Designing a helical minibinder against ribosomal protein uL6

The site studied on the large ribosomal subunit protein uL6 of Anaeromyxobacter sp. posed a problem of mixed chemistry. Its helices and loops interleave arginine and lysine with leucine, alanine, glycine and proline, so a binder had to cover apolar surface while accommodating the charges beside it. Every structure and outcome described here came from computation, and none was checked at the bench.

Target sequence: MSRIGKLPVKIPEKVKVSVDGNLVKVEGPKGKMSFPTNPRVKVAVDKGEVQVTRPDDSPESKGLHGLTRTLVKNALDGVVKGYERGLEINGVGFKAEVKGKEIHFALGFSHPVVFKLPEGVTAEVDAKQTKLTVKGVDKHVLGLTAAKIRALRPPEPYKGKGIKYAEEIIRRKEGKTGAA

Starting sequence of the 94-residue binder: DLIDAYERYYQRLMEALESDLSEEELKMVYQYLYVEMQKYFQEKEERLRRAGGSEEEIRRIRMLGEELLELFRDLFADVMKELEEMKKEEEEEQ

Co-folded model of the target and the binder:
Amino acid sequence: MSRIGKLPVKIPEKVKVSVDGNLVKVEGPKGKMSFPTNPRVKVAVDKGEVQVTRPDDSPESKGLHGLTRTLVKNALDGVVKGYERGLEINGVGFKAEVKGKEIHFALGFSHPVVFKLPEGVTAEVDAKQTKLTVKGVDKHVLGLTAAKIRALRPPEPYKGKGIKYAEEIIRRKEGKTGAA
Amino acid sequence: DLIDAYERYYQRLMEALESDLSEEELKMVYQYLYVEMQKYFQEKEERLRRAGGSEEEIRRIRMLGEELLELFRDLFADVMKELEEMKKEEEEEQ
Repeated sequence: MSRIGKLPVKIPEKVKVSVDGNLVKVEGPKGKMSFPTNPRVKVAVDKGEVQVTRPDDSPESKGLHGLTRTLVKNALDGVVKGYERGLEINGVGFKAEVKGKEIHFALGFSHPVVFKLPEGVTAEVDAKQTKLTVKGVDKHVLGLTAAKIRALRPPEPYKGKGIKYAEEIIRRKEGKTGAA
Repeated sequence: DLIDAYERYYQRLMEALESDLSEEELKMVYQYLYVEMQKYFQEKEERLRRAGGSEEEIRRIRMLGEELLELFRDLFADVMKELEEMKKEEEEEQ
């Protein structure tokens, strides 16, 4: 029963992990991030692995152990591969243009819409300015950013105009009035 | 607004995940927070509808709320998946 801490997380090539007290710092090809850990769970770096050790086998310690391992794994994935979400902009004259840390949208409103990207998130558009990809190292920040962008003008049910996720299937309603 | 409320619920879940709660206690906190957030989003949609909000505004609120609930669930699901994998490894060692 001395197997606590024998479930290491391998550190990918070109990734640096350091621990500063209860702050885990991860740096890789796609960027860097950090996150805090509960002090009862020990995190250490040894021989290209992250060792996460719980203090005992109580249900509470197993929960903290699992959370800490999840945070480490998500951070490693983020700095190595990055997280990304594809978005499609549908509608005549609808488009997006990336200008530094801002995305400038034409979405059929009486004014243009400007979305400011949070730190650690970047965006790209295709040549037609109708396919937008957002990228980031923090899984949650990226997901929330994508949700905020889609909410600027979510797809409407008749012509499907608006911003949708690339994989999203929009069921359209039949109706001659939807042509307006 | 819905984003501000989501961020408050997200912070409460993160605090619970970083606390000394058992897996069963974490599930109870998650379920409570999920249902409370869902009720909040539904009430905001209903209030907008009673105030005469346009169908576009109502759709925006509903679709955003659904996406935020999915994001909330995905965070918790990652942790539960790791815990399940850890349990399997412990059982195989017995």

A script chose the mutations, all of them in the binder. Each design was built on the current lead, initially the starting sequence, and compared with it.

1. L75F+M86L altered the third helix, where L75 had no stable partner and M86 lay against target H65, G66 and R69. The result was a predicted gain, and the design became the current lead. F75 reached target L67, while L86 kept H65 and R69 and exchanged G66 for L7. The larger ring plausibly covered apolar surface that leucine had left open, although either mutation could have been responsible.

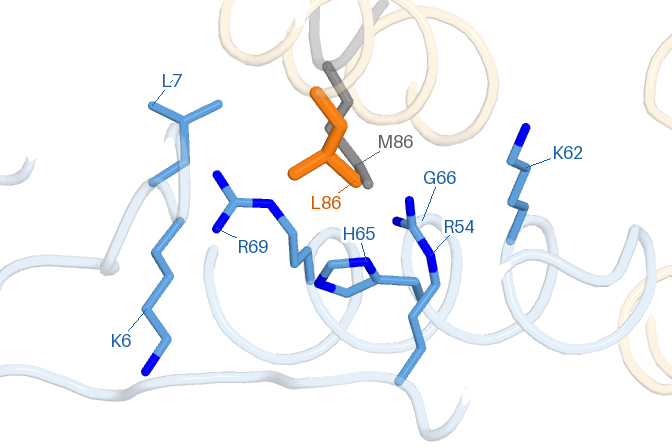
M86L near target L7, H65, G66 and R69, with the old side chain in gray, the new one in orange and target residues in blue. Each close-up shows one of several predicted models, with close polar atoms joined by dashes; a bond that most other predictions lack is treated as absent in the text.

2. V79Q+E89Y replaced a valine touching target L67 and T70 and a glutamate resting on target L7. The pair was expected to hurt and was dropped. Y89 retained L7, but Q79 lost T70, and binder F75 and L83 lost their contacts with target L67 and G66. A longer, polar side chain may have disturbed this apolar cluster.

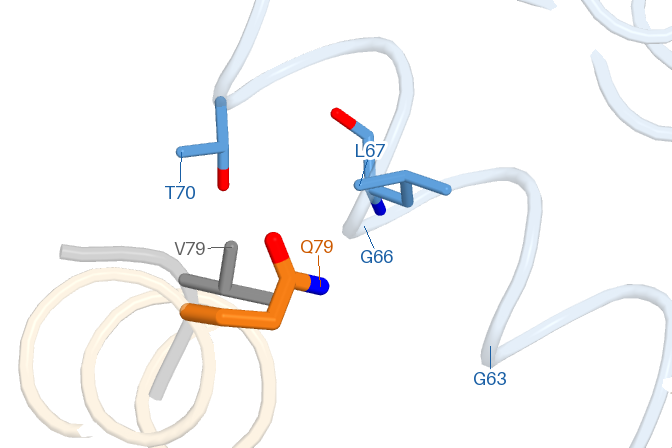
V79Q with target G63, G66, L67 and T70.

3. S22N+E93N changed a loop serine beside target P59 and a glutamate near the binder's C-terminus that touched target I4. The prediction hardly moved, so the current lead stood. N22 still met P59, whereas N93 had no lasting partner, suggesting that this peripheral contact contributed little.

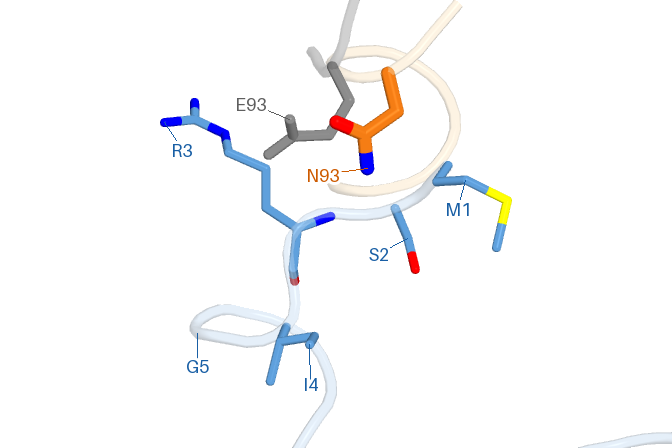
E93N with target residues M1 to G5.

4. I3V+Y10R turned to the first helix, where I3 leaned on target K148 and Y10 on target H140. A predicted gain made this the current lead. V3 touched L144 as well as K148. R10 stayed against H140 and hydrogen-bonded to it, as did binder E7, while binder Y6 lost its bond there. Backbone hydrogen bonds also joined binder L17 and S19 to target L64 and E60, respectively. The helix may have seated better as a whole, though the mutations were not separated.

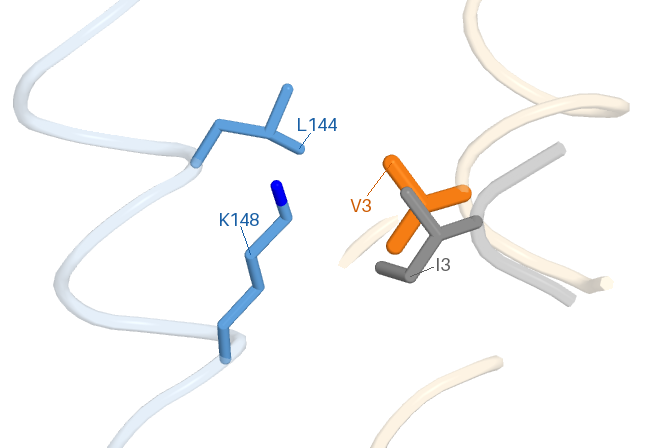
I3V with target L144 and K148.

5. R10E+E18R+E82V reversed two charges and removed a third. R10 had bonded to target H140, E18 had touched target L64, and E82 had lain across target G66, R69, T70 and K73, forming salt bridges with the basic residues. The predicted loss was large, and the design was discarded. E10 only grazed H140, R18 made a backbone hydrogen bond with target N38, and V82 kept just G66 and T70. The recently acquired bonds from binder E7, L17 and S19 also vanished. Losing polar contacts in separate regions probably compounded the damage.

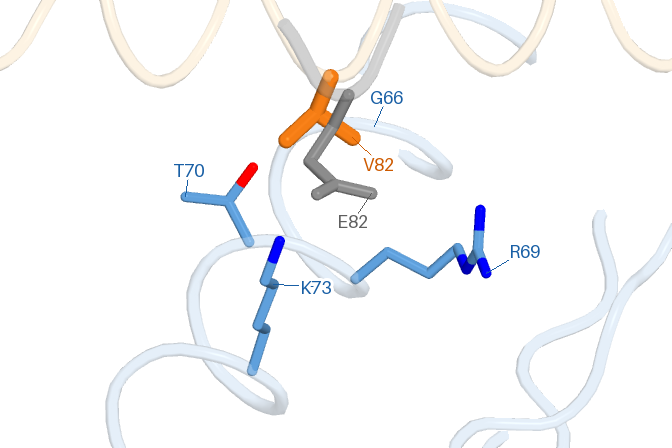
E82V with target G66, R69, T70 and K73.

6. L71I+E90Q concerned a leucine against target G143 and L144 and a glutamate that paired with target R54 but sat near the like charge of target D57. The outcome was essentially neutral, and neither mutation was kept. I71 made only glancing contact, while Q90 hydrogen-bonded to R54 and D57. Relief of repulsion may have offset looser packing and the lost salt bridge, or each effect may have been small.

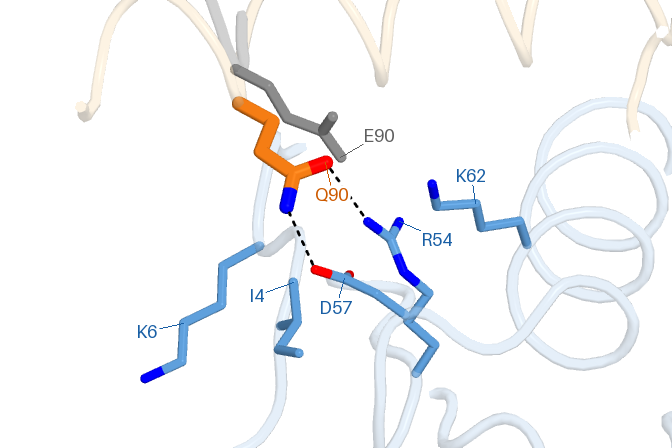
E90Q with target R54, D57 and K62.

7. E56D+E82R+E93L replaced three glutamates: E56, paired with target R153; E82, paired with target R69 and K73; and E93, then without a stable partner. This combination was expected to hurt and was set aside. The shorter D56 no longer reached the target, and L93 merely brushed target R3. R82 covered the same residues as E82 but could not form its salt bridges. Binder E85 picked up R69, apparently without making up for the lost charge pairing.

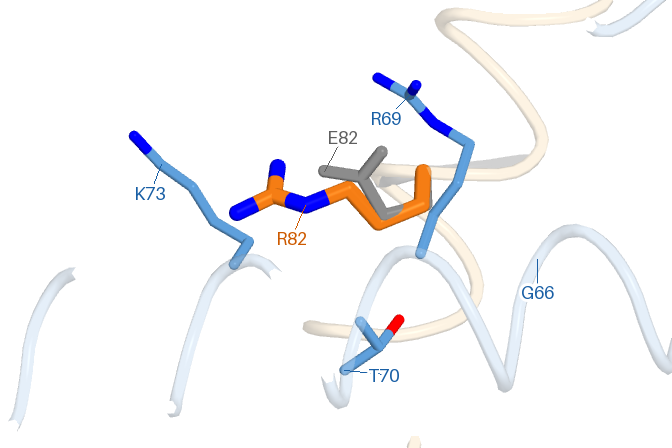
E82R with target G66, R69, T70 and K73.

8. M63R+E82L exchanged a methionine lying on target R150, P154 and P155, together with the glutamate bridging target R69 and K73. A large predicted loss followed, leaving the current lead in place. R63 paired with target E168 but lost P155 and brought positive charge close to R150. L82 touched R69, T70 and K73 without balancing any charge. Valine, arginine and leucine at binder position 82 had now all accompanied losses, which suggested a need for the carboxylate, although none was tried alone.

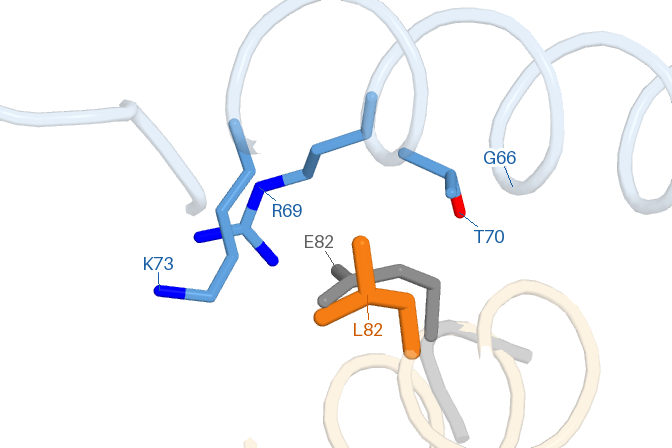
E82L with target G66, R69, T70 and K73.

9. L17I+E67D+E85A involved both contacting helices. L17 had touched target L67 and made a backbone bond with target L64. E67 had paired with target R85, lain against A147 and hydrogen-bonded to Y165, while binder E85 had only skimmed target L7. The design gave a predicted gain and became the current lead. D67 kept A147 and Y165 but switched its salt bridge to target R150. I17 moved to target G63, A85 stayed marginal, and binder D78 regained a hydrogen bond to target N74. The shorter acid may have fitted its polar surroundings better, but its share of the gain was unresolved.

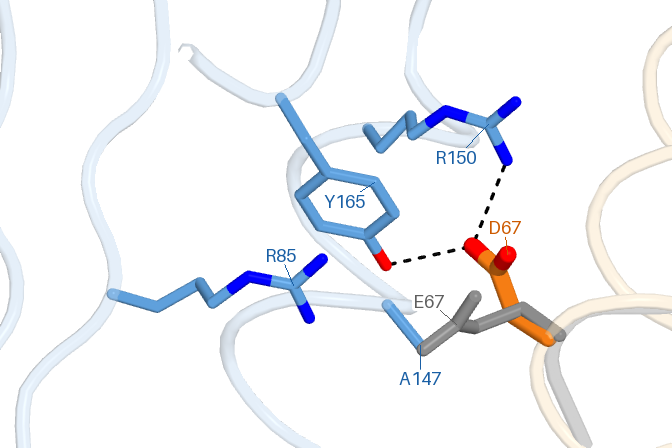
E67D with target R85, A147, R150 and Y165.

10. I17N+S19H replaced the isoleucine against target G63 and a loop serine in faint contact with target P59 and E60. The modelled effect was a loss, so neither was adopted. N17 lay against target L64 and L67 and made a backbone bond with N38, H19 grazed target R40, and binder E18 lost L64 and L67. Setting a polar amide against leucines may have cost more than the new bond returned.

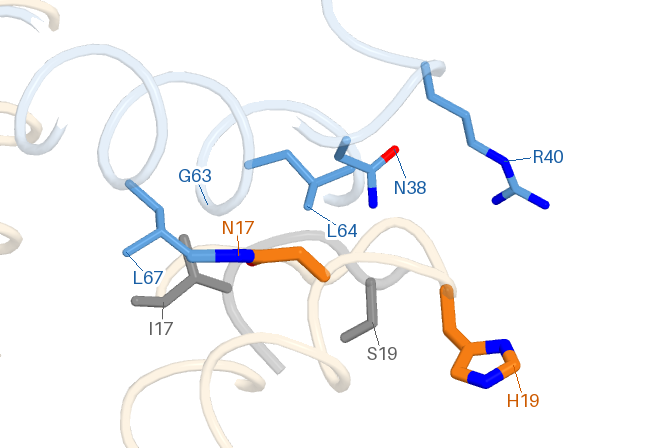
I17N+S19H with target N38, R40, G63, L64 and L67, the old binder overlaid on the new pose.

11. R60V+M63Y altered two neighbors of target P154. R60 also bonded to the backbone of target A151, and M63 also touched target R150 and P155. No clear change was predicted, and the current lead was retained. V60 kept only P154, whereas Y63 preserved the methionine's contacts and added a backbone hydrogen bond with R150. The prolines seemed to accept an aromatic partner, and one bond may have compensated for the other.

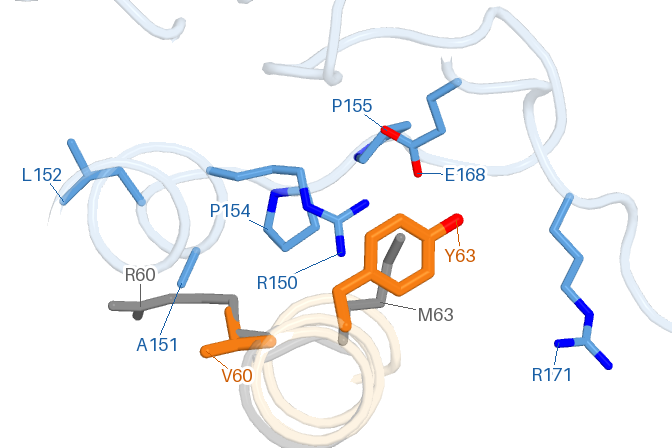
R60V+M63Y with target R150, A151, P154 and P155.

12. R59Y+E90A removed an arginine lying along target E156 and P157 and a glutamate then bridging target R54 and K62. The design came out about level and was not pursued. Y59 shifted to target P154 and P155, bonding to the latter's backbone, while binder M63 lost R150 and P155. A90 had no lasting contact. Together with design 6, this suggested that the salt bridges of E90 were dispensable, perhaps because they were exposed to solvent.

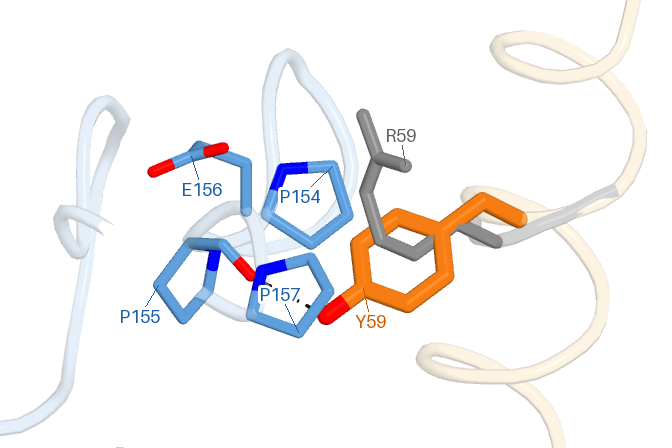
R59Y with target P154, P155, E156 and P157.

13. D67Y+L71H placed rings where D67 had engaged target A147, R150 and Y165, and where L71 had covered target G143 and L144. The pair was expected to hurt substantially and was rejected. Y67 touched G143, A147 and Y165 and bonded to the G143 backbone, but the salt bridge to R150 and the hydrogen bond to Y165 were gone. H71 retained only L144. Lost charge pairing and a polar ring on an apolar patch could both have contributed.

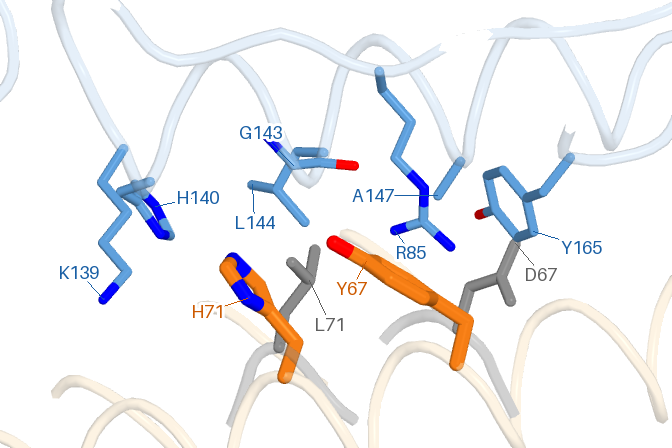
D67Y+L71H with target G143, L144, A147 and Y165.

14. E18D+D67F+L83A changed a glutamate against target L64 and L67, the aspartate bonded to target R150 and Y165, and a leucine over target G66. The prediction fell sharply, and the current lead remained. D18 gained polar contacts with target N38 and R40 but left L67, and A83 scarcely reached G66. F67 lay against target R85, A147 and Y165 with no polar bonds. As in design 13, ring packing seemed a poor substitute for an acid at this position, although the other mutations may have added to the loss.

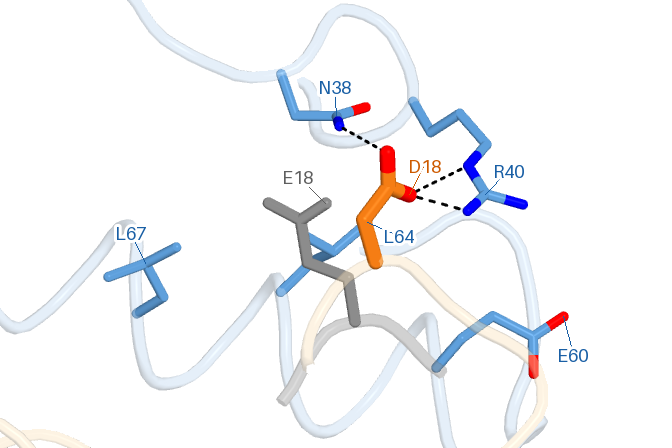
E18D with target N38, R40, L64 and L67.

15. E7M+L83S+L86H replaced a glutamate hydrogen-bonded to target H140, the leucine over target G66, and a leucine touching target L7, H65 and R69. Predicted binding was much the same, and the mutations were not carried forward. M7 rested on H140, whose hydrogen bond passed to binder Y6. S83 made little contact, while H86 bonded to target R54 and the G5 backbone. These new bonds may have balanced the lost packing, and tolerance of serine made L83A a less likely cause of the preceding loss.

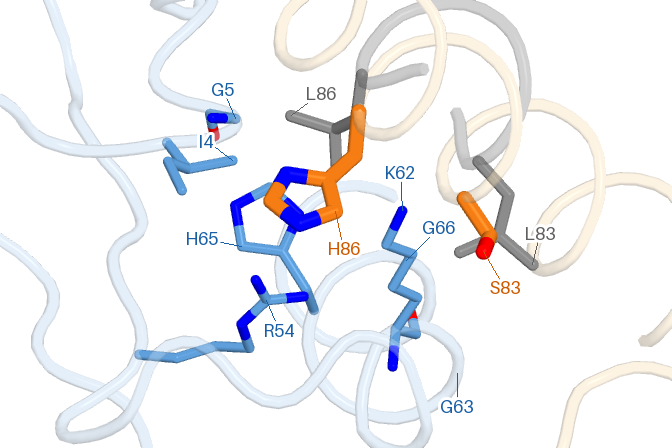
L83S+L86H with target G5, R54, K62, H65 and G66.

16. E56V+R60I+E93W introduced hydrophobic side chains where E56 had touched target F109 and paired with R153, R60 had touched target P154 and bonded to the A151 backbone, and E93 had brushed target R3. The computed outcome showed no real difference, so the current lead held. V56 kept F109, I60 lay against A151 and P154, and W93 settled on R3. Apolar contact may have replaced the lost polar interactions, which implied that neither was indispensable.

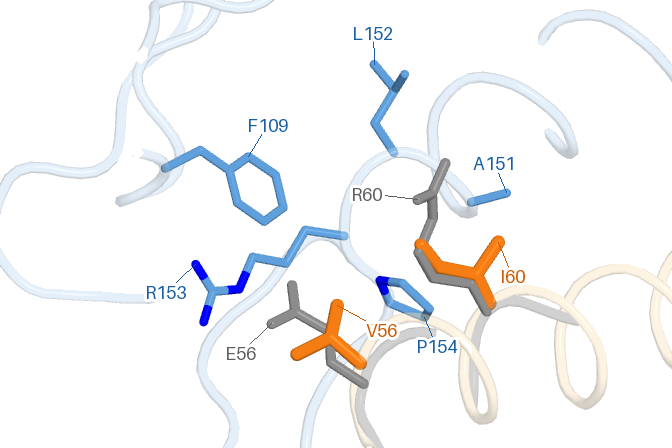
E56V+R60I with target F109, A151, R153 and P154.

The best design overall was design 9, carrying I3V+Y10R+L17I+E67D+L75F+E85A+M86L. It showed a large predicted gain over the start and a confidently modelled interface.

Final sequence: DLVDAYERYRQRLMEAIESDLSEEELKMVYQYLYVEMQKYFQEKEERLRRAGGSEEEIRRIRMLGEDLLELFRDFFADVMKELEALKKEEEEEQ

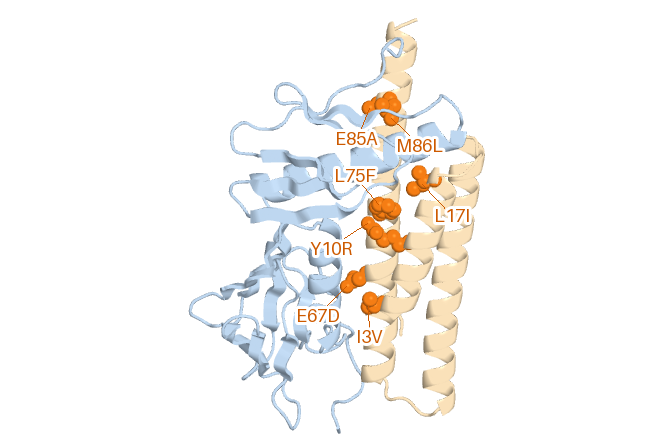
The whole final complex, with the target in pale blue, the binder in pale orange and side chains that differ from the start as orange spheres.

The predictions favored a binder that set acids among apolar contacts along its third helix. The strongest cases were glutamate at binder position 82, facing target R69 and K73, and an acid at position 67, which as aspartate engaged target R150 and Y165. Around them, the favored design placed binder F75 on target L67, V79 on T70, L71 on G143 and L144, and an uncharged residue at position 63 against the target's prolines. In the first helix, it presented R10 to target H140 and kept position 17 aliphatic. Binder positions 56, 59, 60, 83, 86, 90 and 93 tolerated at least some substitution. The predictions argued against removing the acid at 82, aromatic rings at 67, an acid at 10, positive charge at 63 and polar side chains at 17, 71 or 79. Because mutations always came in combination, each of these preferences remained an inference.